Target, a bacterial adenine-specific DNA methyltransferase (possibly just one domain of it): MENFNEESQYSFDDPDSLDFVLGSNDIDIVYEIMLRQNDVPLSESLEVLTDIGNRTYLYASTYLICLETEITEQMVEKLASLEPLPIKFVFRDSAFKDNISLKDETFRKLRSLIERNSGESKVSYRVEFI

Starting design, a 93-residue minibinder: SNVDYRKVVRQKSNVLLHQLPPGKYREMVEEILRIVAQERVSDEALKIVDEFKKELEKDKEAVADDDDKSFLIGNIINVASLLKKLARQQRQQ

Predicted complex (target, then binder):
């Protein structure tokens, strides 16, 4: 190994850079998120929703984990149209690049579209930013 | 529609069973699992599910100030609604 001083040069301050370099880490990240949920069985299925994004995962038909580095309006429309609807949507805080207005607008759009798509049925869900 | 409602109800119910303490809510979810395990959702089962939904909706409103409890009750209501969609799908076949 070269000098240990070079380890500070490989500090991953940019989450996008880290994700790209360690592309297989998504599955580890997903299960880390699932472990933080109270009393969730880890024996259920995980699927990738590639028509929404290559880093968008659905666990047990219940937890939507979106690790995309940018959230488009089209993605929000597709998420709101999921059948059945997940009870929790998890997004990366960094997907909004510290733009609080964009984050709030995205959440409001998602909520509005889910309400429209649900009609008179009330559905329970939460949105989390990590 | 192509949604596999039996699989979805089973998966969501299994998650809820891990989250619910012993009591009436767990018993409702266990009954939903028994219903979905049958080949067909009977009219009697649908009446039971409707009674569950009515009680759950009343309870959810009564505990609206406890966000976590309200959310958990809402998740059970969602599963009950999906079981009714399964029954509707079966009756169209």
């Amino acid at each position: 190994m070269e000098n240990f001083n070079e380890e500070s040069q490989y500090s991953f301050d940019d989450p996008d850079s880290l994700d790209f370099v360690l592309g297989s880490n998504d599955i580890d990240i997903v299960y880390e998120i699932m472990l933080r949920q109270n009393d969730v069985p880890l024996s259920e299925s995980l699927e990738v929703l590639t028509d929404i994004g290559n880093r968008t995962y659905l666990y047990a038909s219940t937890y939507l984990i979106c690790l995309e580095t940018e959230i488009t309006e089209q993605m929000v429309e597709k998420l709101a149209s999921l059948e059945p609807l997940p009870i929790k949507f998890v997004f990366r805080d960094s997907a909004f690049k510290d733009n609080i207005s964009l984050k709030d607008e995205t959440f409001r759009k998602l909520r509005s579209l889910i309400e429209r798509n649900s009609g008179e049925s009330k559905v329970s869900y939460r949105v989390e930013f990590i | 529609s192509n949604v596999d409602y039996r699989k979805v109800v089973r998966q969501k119910s299994n998650v809820l069973l891990h989250q619910l303490p012993p009591g009436k809510y767990r018993e409702m979810v266990e009954e939903i699992l028994r219903i979905v395990a049958q080949e067909r959702v009977s009219d009697e089962a649908l009446k039971i599910v409707d009674e569950f939904k009515k009680e759950l909706e009343k309870d959810k409103e009564a505990v609206a100030d406890d966000d976590d409890k309200s959310f958990l009750i809402g998740n059970i209501i969602n599963v009950a609604s999906l079981l009714k969609k399964l029954a509707r799908q079966q009756r169209q076949q």

The site on the target combines loops and strands. Helix 1 of the binder meets target D39, P41, S45, A60, S61 and Y63, and reaches E83 to L85. Helix 4 also touches target E83 and P84, and runs across I87, S124, Y125 and R126.

All structures and binding effects here are model predictions, and experiments might show something different. Each step makes one change to the binder and is compared with the parent sequence, meaning the best design so far.

Step 1. Binder D68, in helix 4, forms a salt bridge with target R126. How should D68E rank against the parent sequence in predicted binding?

Result: Level with it, and the change is not kept. E68 forms the same salt bridge, which suggests that the flexible arginine can accommodate an acid one carbon longer.

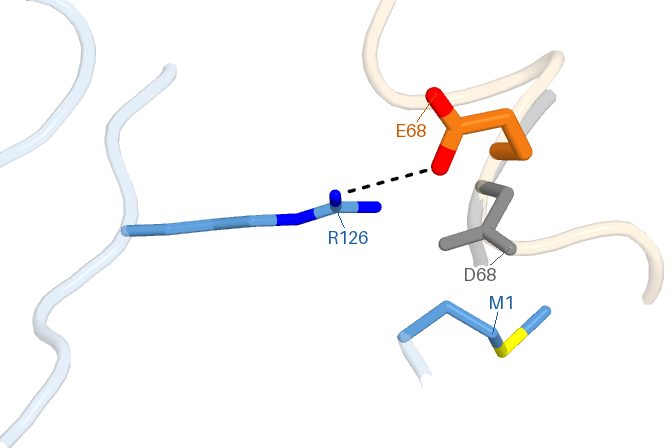
D68E near target R126, with the old side chain in gray, the new one in orange and target residues in blue. Throughout, dashed lines are the polar contacts of just the one model drawn; the text follows the consensus of the predictions, so the two can differ.

Step 2. Binder L82, in helix 4, packs against target P84. In the model, does L82N tighten or loosen the complex?

Result: It tightens the modelled complex, and L82N is carried forward. N82 only grazes target E83 and P84, while binder K12 loses its hydrogen bond to the target S61 backbone and its packing on P84. These contacts do not explain the gain. Possibly a small polar side chain sits more comfortably than leucine at this edge.

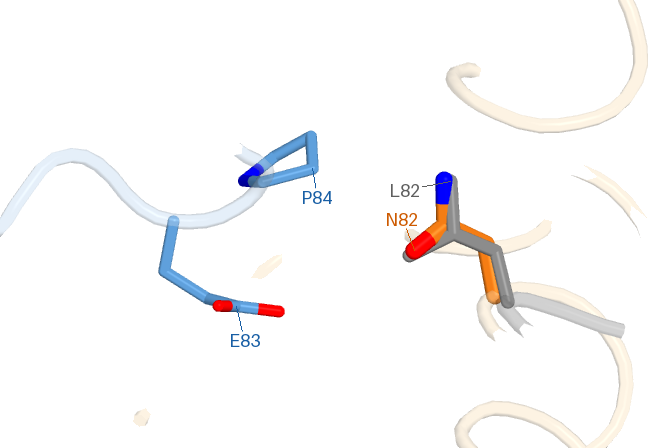
L82N beside target E83 and P84.

Step 3. Binder F71, in helix 4, lies against target I87, S124, Y125 and R126. How is the F71P variant predicted to bind, compared with the parent sequence?

Result: Far more weakly, so F71 stays. P71 touches only R126, and binder D67 and D68 lose their salt bridges to it. New packing by binder K12 and N78 does not compensate. Proline lacks both the broad ring and the backbone NH that a helix needs, so it probably costs contact surface and distorts helix 4.

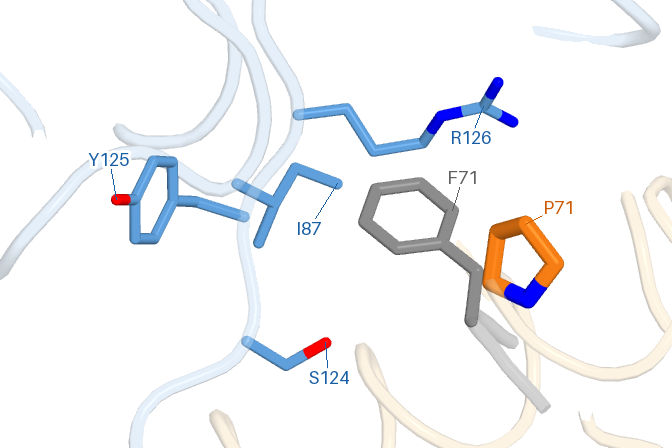
F71P with target I87, S124, Y125 and R126.

Step 4. Binder N82 makes only glancing contact with target E83 and P84. Would N82D be expected to bind more weakly than the parent sequence, or more strongly?

Result: Probably neither, and N82 is retained. D82 puts a negative charge close to target E83 with no clear predicted cost. This position may be exposed enough for water to screen the repulsion.

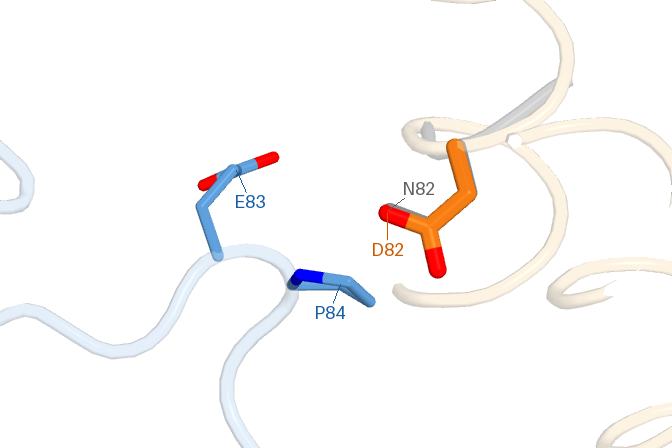
N82D beside target E83 and P84.

Step 5. Binder D67, in helix 4, holds target R126 through a salt bridge and a hydrogen bond from its own backbone. Where should D67S rank in predicted binding?

Result: About level with the parent sequence, which stays as it is. S67 gives up the salt bridge but keeps the backbone hydrogen bond. The charge here seems dispensable, perhaps because binder D68 already pairs with the arginine.

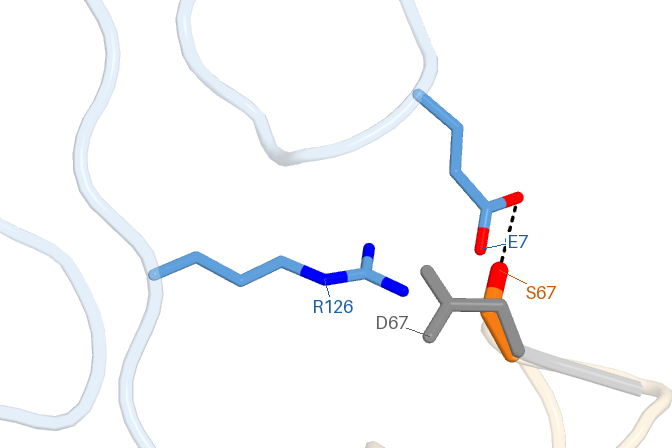
D67S with target E7 and R126.

Step 6. Binder Y5, in helix 1, packs against target E83 and hydrogen bonds to it. Does Y5N make the modelled complex tighter or looser?

Result: Much looser in the model, and the change is dropped. N5 has no lasting contact with the target, and binder K12 regaining its packing on target P84 does not make up for it. Asparagine can form hydrogen bonds, but it is probably too short to reach E83 and has no ring to lay against it.

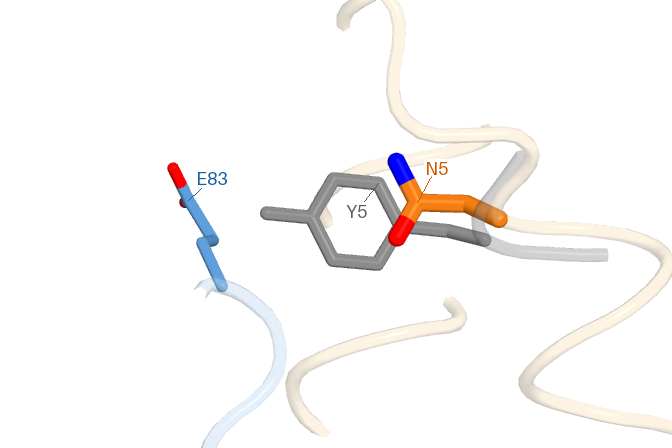
Y5N near target E83.

Step 7. Binder Q11, in helix 1, hydrogen bonds to target S45 and S61 and rests on A60. How does the predicted binding of Q11E compare with that of the parent sequence?

Result: It is tighter, and Q11E joins L82N. E11 keeps those contacts and adds a hydrogen bond to the target S61 backbone, while binder K12 now packs on S61. A carboxylate is a strong acceptor for serine hydroxyls and backbone NH groups, which probably outweighs the like charge of nearby target E44.

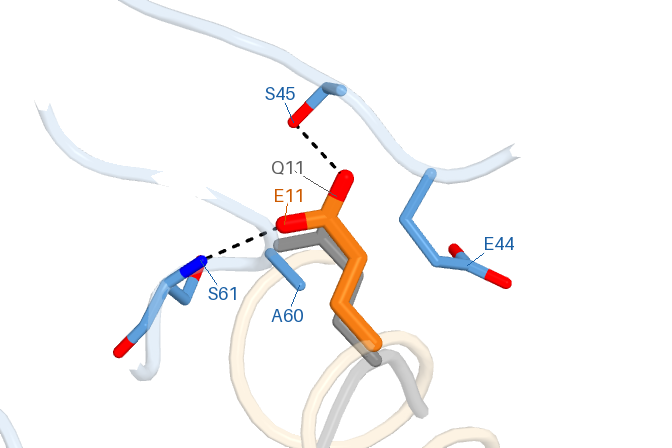
Q11E among target E44, S45, A60 and S61.

Step 8. With L82N/Q11E in place, binder F71 still covers target I87, S124, Y125 and R126. Would F71P in this background be predicted to bind more weakly or more strongly?

Result: Far more weakly, most likely, and it is again set aside. As before, P71 reaches only R126, and binder D67 and D68 lose their salt bridges. The gain in helix 1 apparently cannot cover for this loss in helix 4.

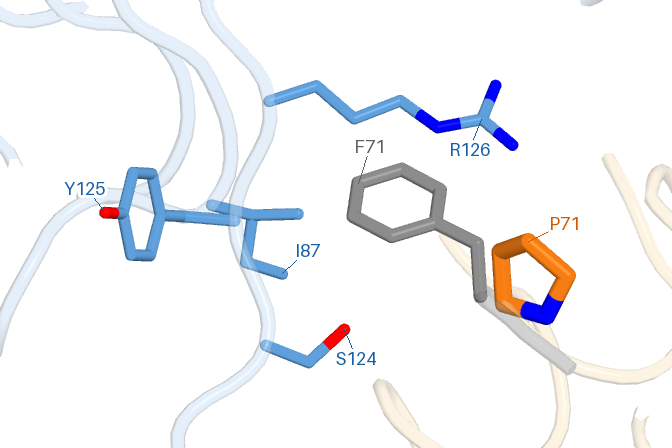
F71P in the L82N/Q11E background, with target I87, S124, Y125 and R126.

Step 9. Binder D68 pairs with the positive charge of target R126. How should D68Q rank against the parent sequence in the predictions?

Result: Below it, so D68 remains. Q68 offers R126 a hydrogen bond in place of the salt bridge, and binder F71 loses contact with target S124. Since the similarly sized glutamate was tolerated in step 1, the missing charge is the likely cause.

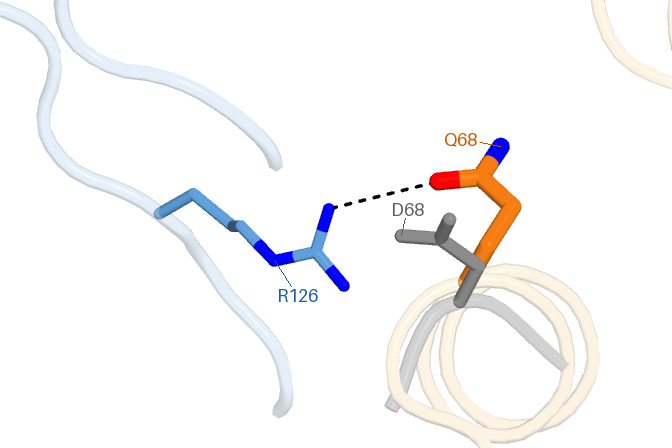
D68Q beside target R126.

Step 10. Binder V3, in the loop before helix 1, packs on target E83. Is V3R computed to tighten the complex or loosen it?

Result: It loosens the modelled complex and is not kept. R3 forms a salt bridge with target E47 and packs on E83 and P84, and binder Y5 also gains contact with P84. The added contacts leave the loss unexplained, though pinning down a long, flexible side chain on a loop may cost more than an exposed salt bridge returns.

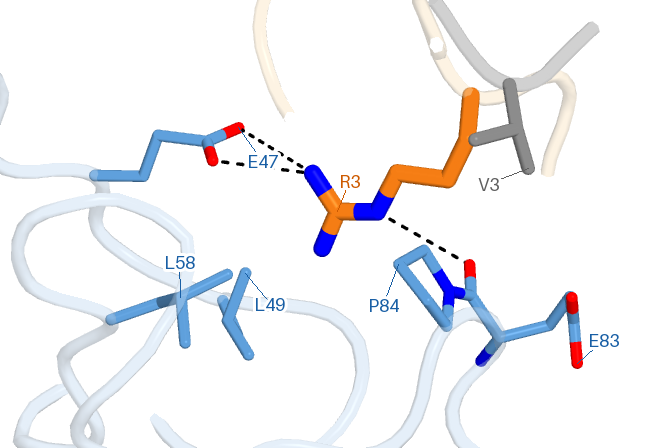
V3R with target E47, L49, L58, E83 and P84.

Step 11. The ring of binder F71 spans target I87 and the stretch from S124 to R126. How is the F71M variant expected to bind relative to the parent sequence?

Result: Much more weakly, and the parent sequence is unchanged. M71 still touches S124, Y125 and R126 but misses I87, and binder D67 loses its salt bridge. Methionine is hydrophobic and suits a helix, so the loss suggests that this patch needs the broad, rigid shape of the ring.

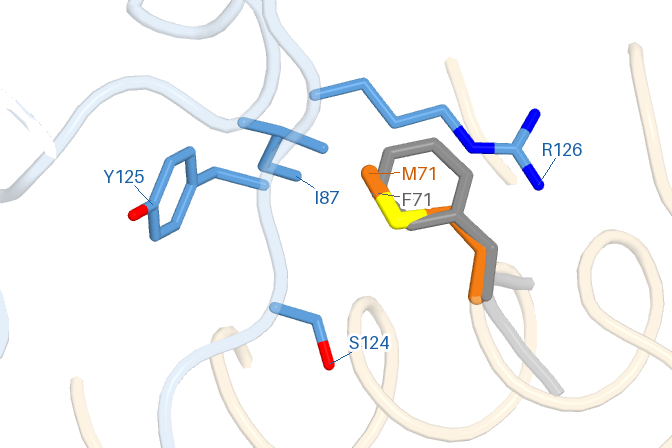
F71M with target I87, S124, Y125 and R126.

Step 12. Binder K60, in helix 3, just brushes target S124. Would K60Y give weaker or stronger predicted binding?

Result: Weaker, most likely, so K60 stays. Y60 packs on target K122, but binder F71 loses its contact with target S124. The bulky newcomer may gain a peripheral contact at the expense of how F71 sits.

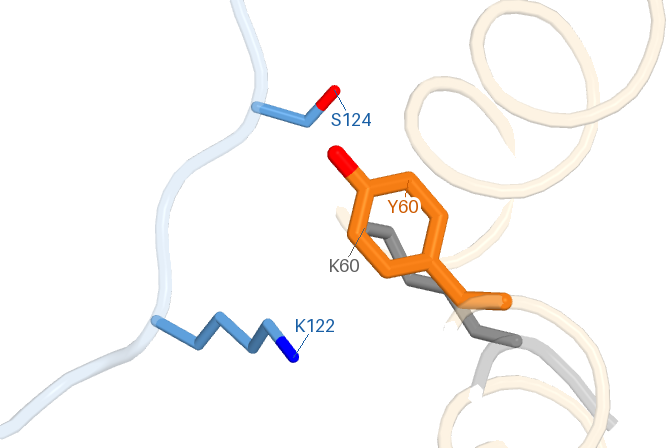
K60Y near target K122 and S124.

Step 13. In the parent sequence, binder K12 in helix 1 packs against target S61. Where should K12R rank in predicted binding?

Result: Far above the parent sequence, and K12R is carried forward with L82N/Q11E. R12 hydrogen bonds to the backbone of target S61 and L85 and packs on S61, P84 and I87. Binder N78 also comes to rest on I87. The charge is unchanged, so the gain probably comes from arginine's flat guanidinium group, which can bridge separate backbone carbonyls while lying against nonpolar side chains.

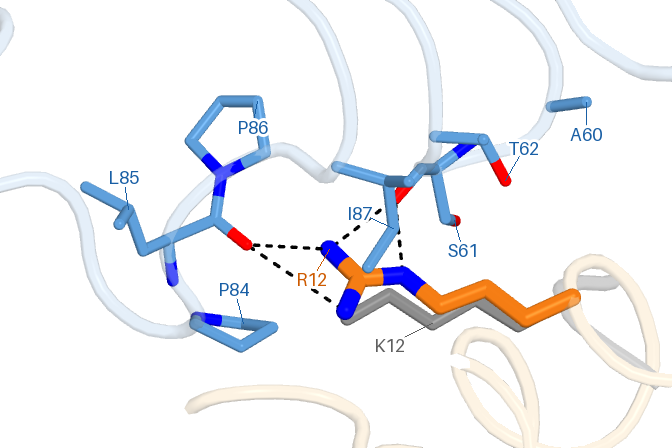
K12R with target S61, P84, L85, I87 and their neighbours.

Step 14. Binder F71 now shares target I87 with R12, and still touches target S124, Y125 and R126. In the model, does F71L tighten or loosen the complex?

Result: It loosens the modelled complex, so F71 is kept. L71 holds on to S124, Y125 and R126, but both it and binder N78 lose I87. Every replacement tried at position 71 misses I87, which suggests that spanning the whole patch is what sets phenylalanine apart.

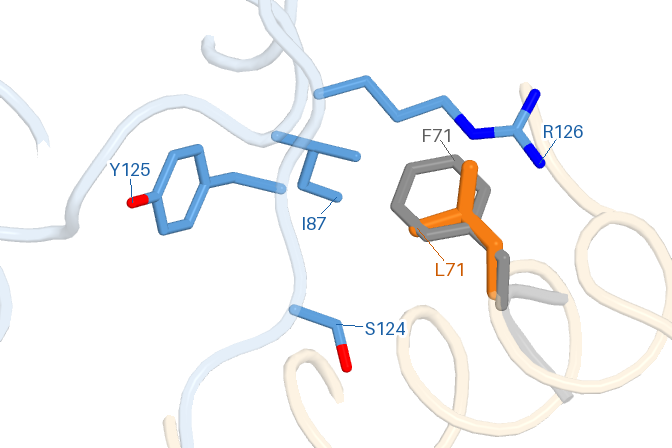
F71L with target I87, S124, Y125 and R126.

Step 15. Binder V15, in helix 1, packs against target P41. How does the V15Q variant bind in the predictions, compared with the parent sequence?

Result: More weakly, and the change is discarded. Q15 leaves P41 to hydrogen bond with target T62 and the A60 backbone. Binder R12 shifts its packing from target S61 to T62, binder Q19 loses its hydrogen bond to target Y63, and binder N78 loses target I87. The new polar contacts seem a poor trade for a small hydrophobic fit and well-placed neighbours.

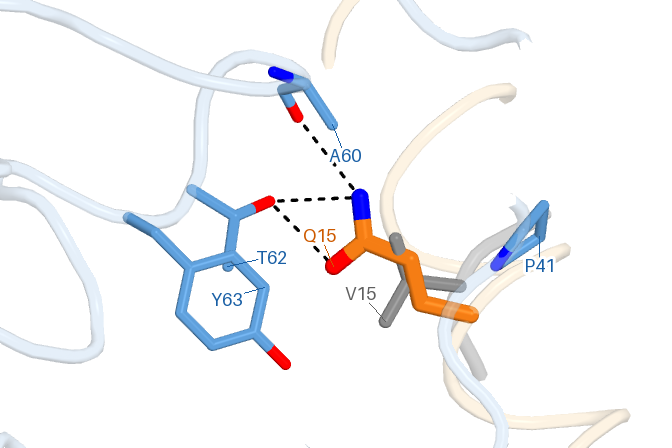
V15Q among target P41, A60, T62 and Y63.

Step 16. Binder N75, in helix 4, rests on target I87. Would N75Q be expected to weaken binding or strengthen it?

Result: Probably neither, and N75 remains. Q75 packs on I87 just as asparagine does, so the extra length appears to find nothing new.

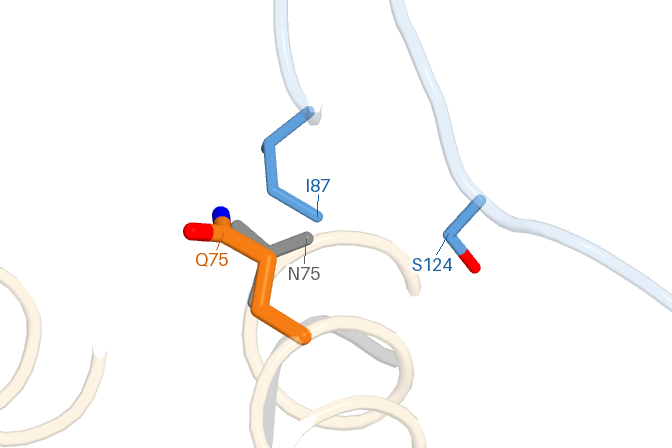
N75Q near target I87 and S124.

Step 17. Binder H18, in helix 1, packs on target P41. How should H18L rank against the parent sequence in predicted binding?

Result: Level with it, so H18 is retained. L18 touches target D39, V40 and P41. Binder E11 gains a hydrogen bond to the target S45 backbone, and binder N14 gains one to target E44. Why these additions bring no predicted benefit is not clear from the contacts.

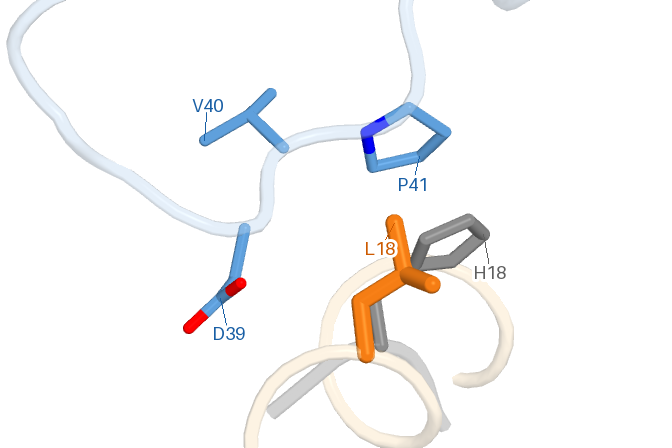
H18L beside target D39, V40 and P41.

The best design overall carries Q11E/K12R/L82N and is predicted to bind far better than the starting design, with a confidently modelled interface.

Final sequence: SNVDYRKVVRERSNVLLHQLPPGKYREMVEEILRIVAQERVSDEALKIVDEFKKELEKDKEAVADDDDKSFLIGNIINVASNLKKLARQQRQQ

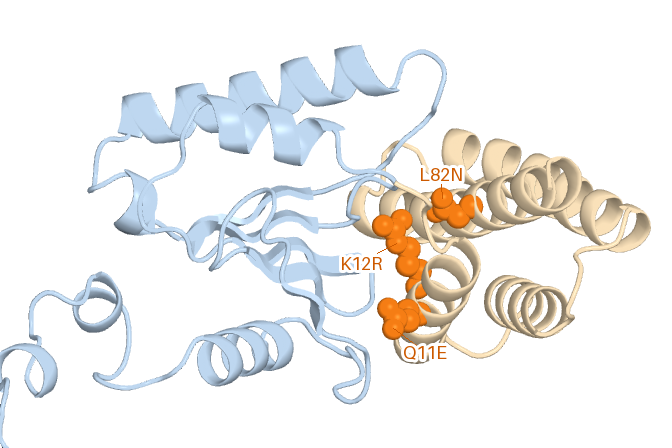
The whole final complex, with the target in pale blue, the binder in pale orange and the side chains that differ from the start as orange spheres.

What does this target want from a binder? In helix 1, the predictions favor glutamate at 11 to accept hydrogen bonds from target S45 and S61, and arginine at 12 to link the target backbone at S61 and L85 while packing on P84 and I87. They also favor tyrosine at 5 against target E83, and a small hydrophobic residue such as valine at 15 against target P41.

In helix 4, the predictions favor phenylalanine at 71, reaching from target I87 to R126, and an acid at 68 to pair with R126. Binder position 82 does better with a small polar residue than with leucine. Binder positions 18, 67 and 75 each tolerate the alternative tried.

The predictions argue against proline or an aliphatic stand-in at binder position 71, a short side chain at 5, a neutral amide at 68, a longer polar residue at 15, and added bulk at 3 or 60. They favor protecting the central contacts over collecting new ones at the edges.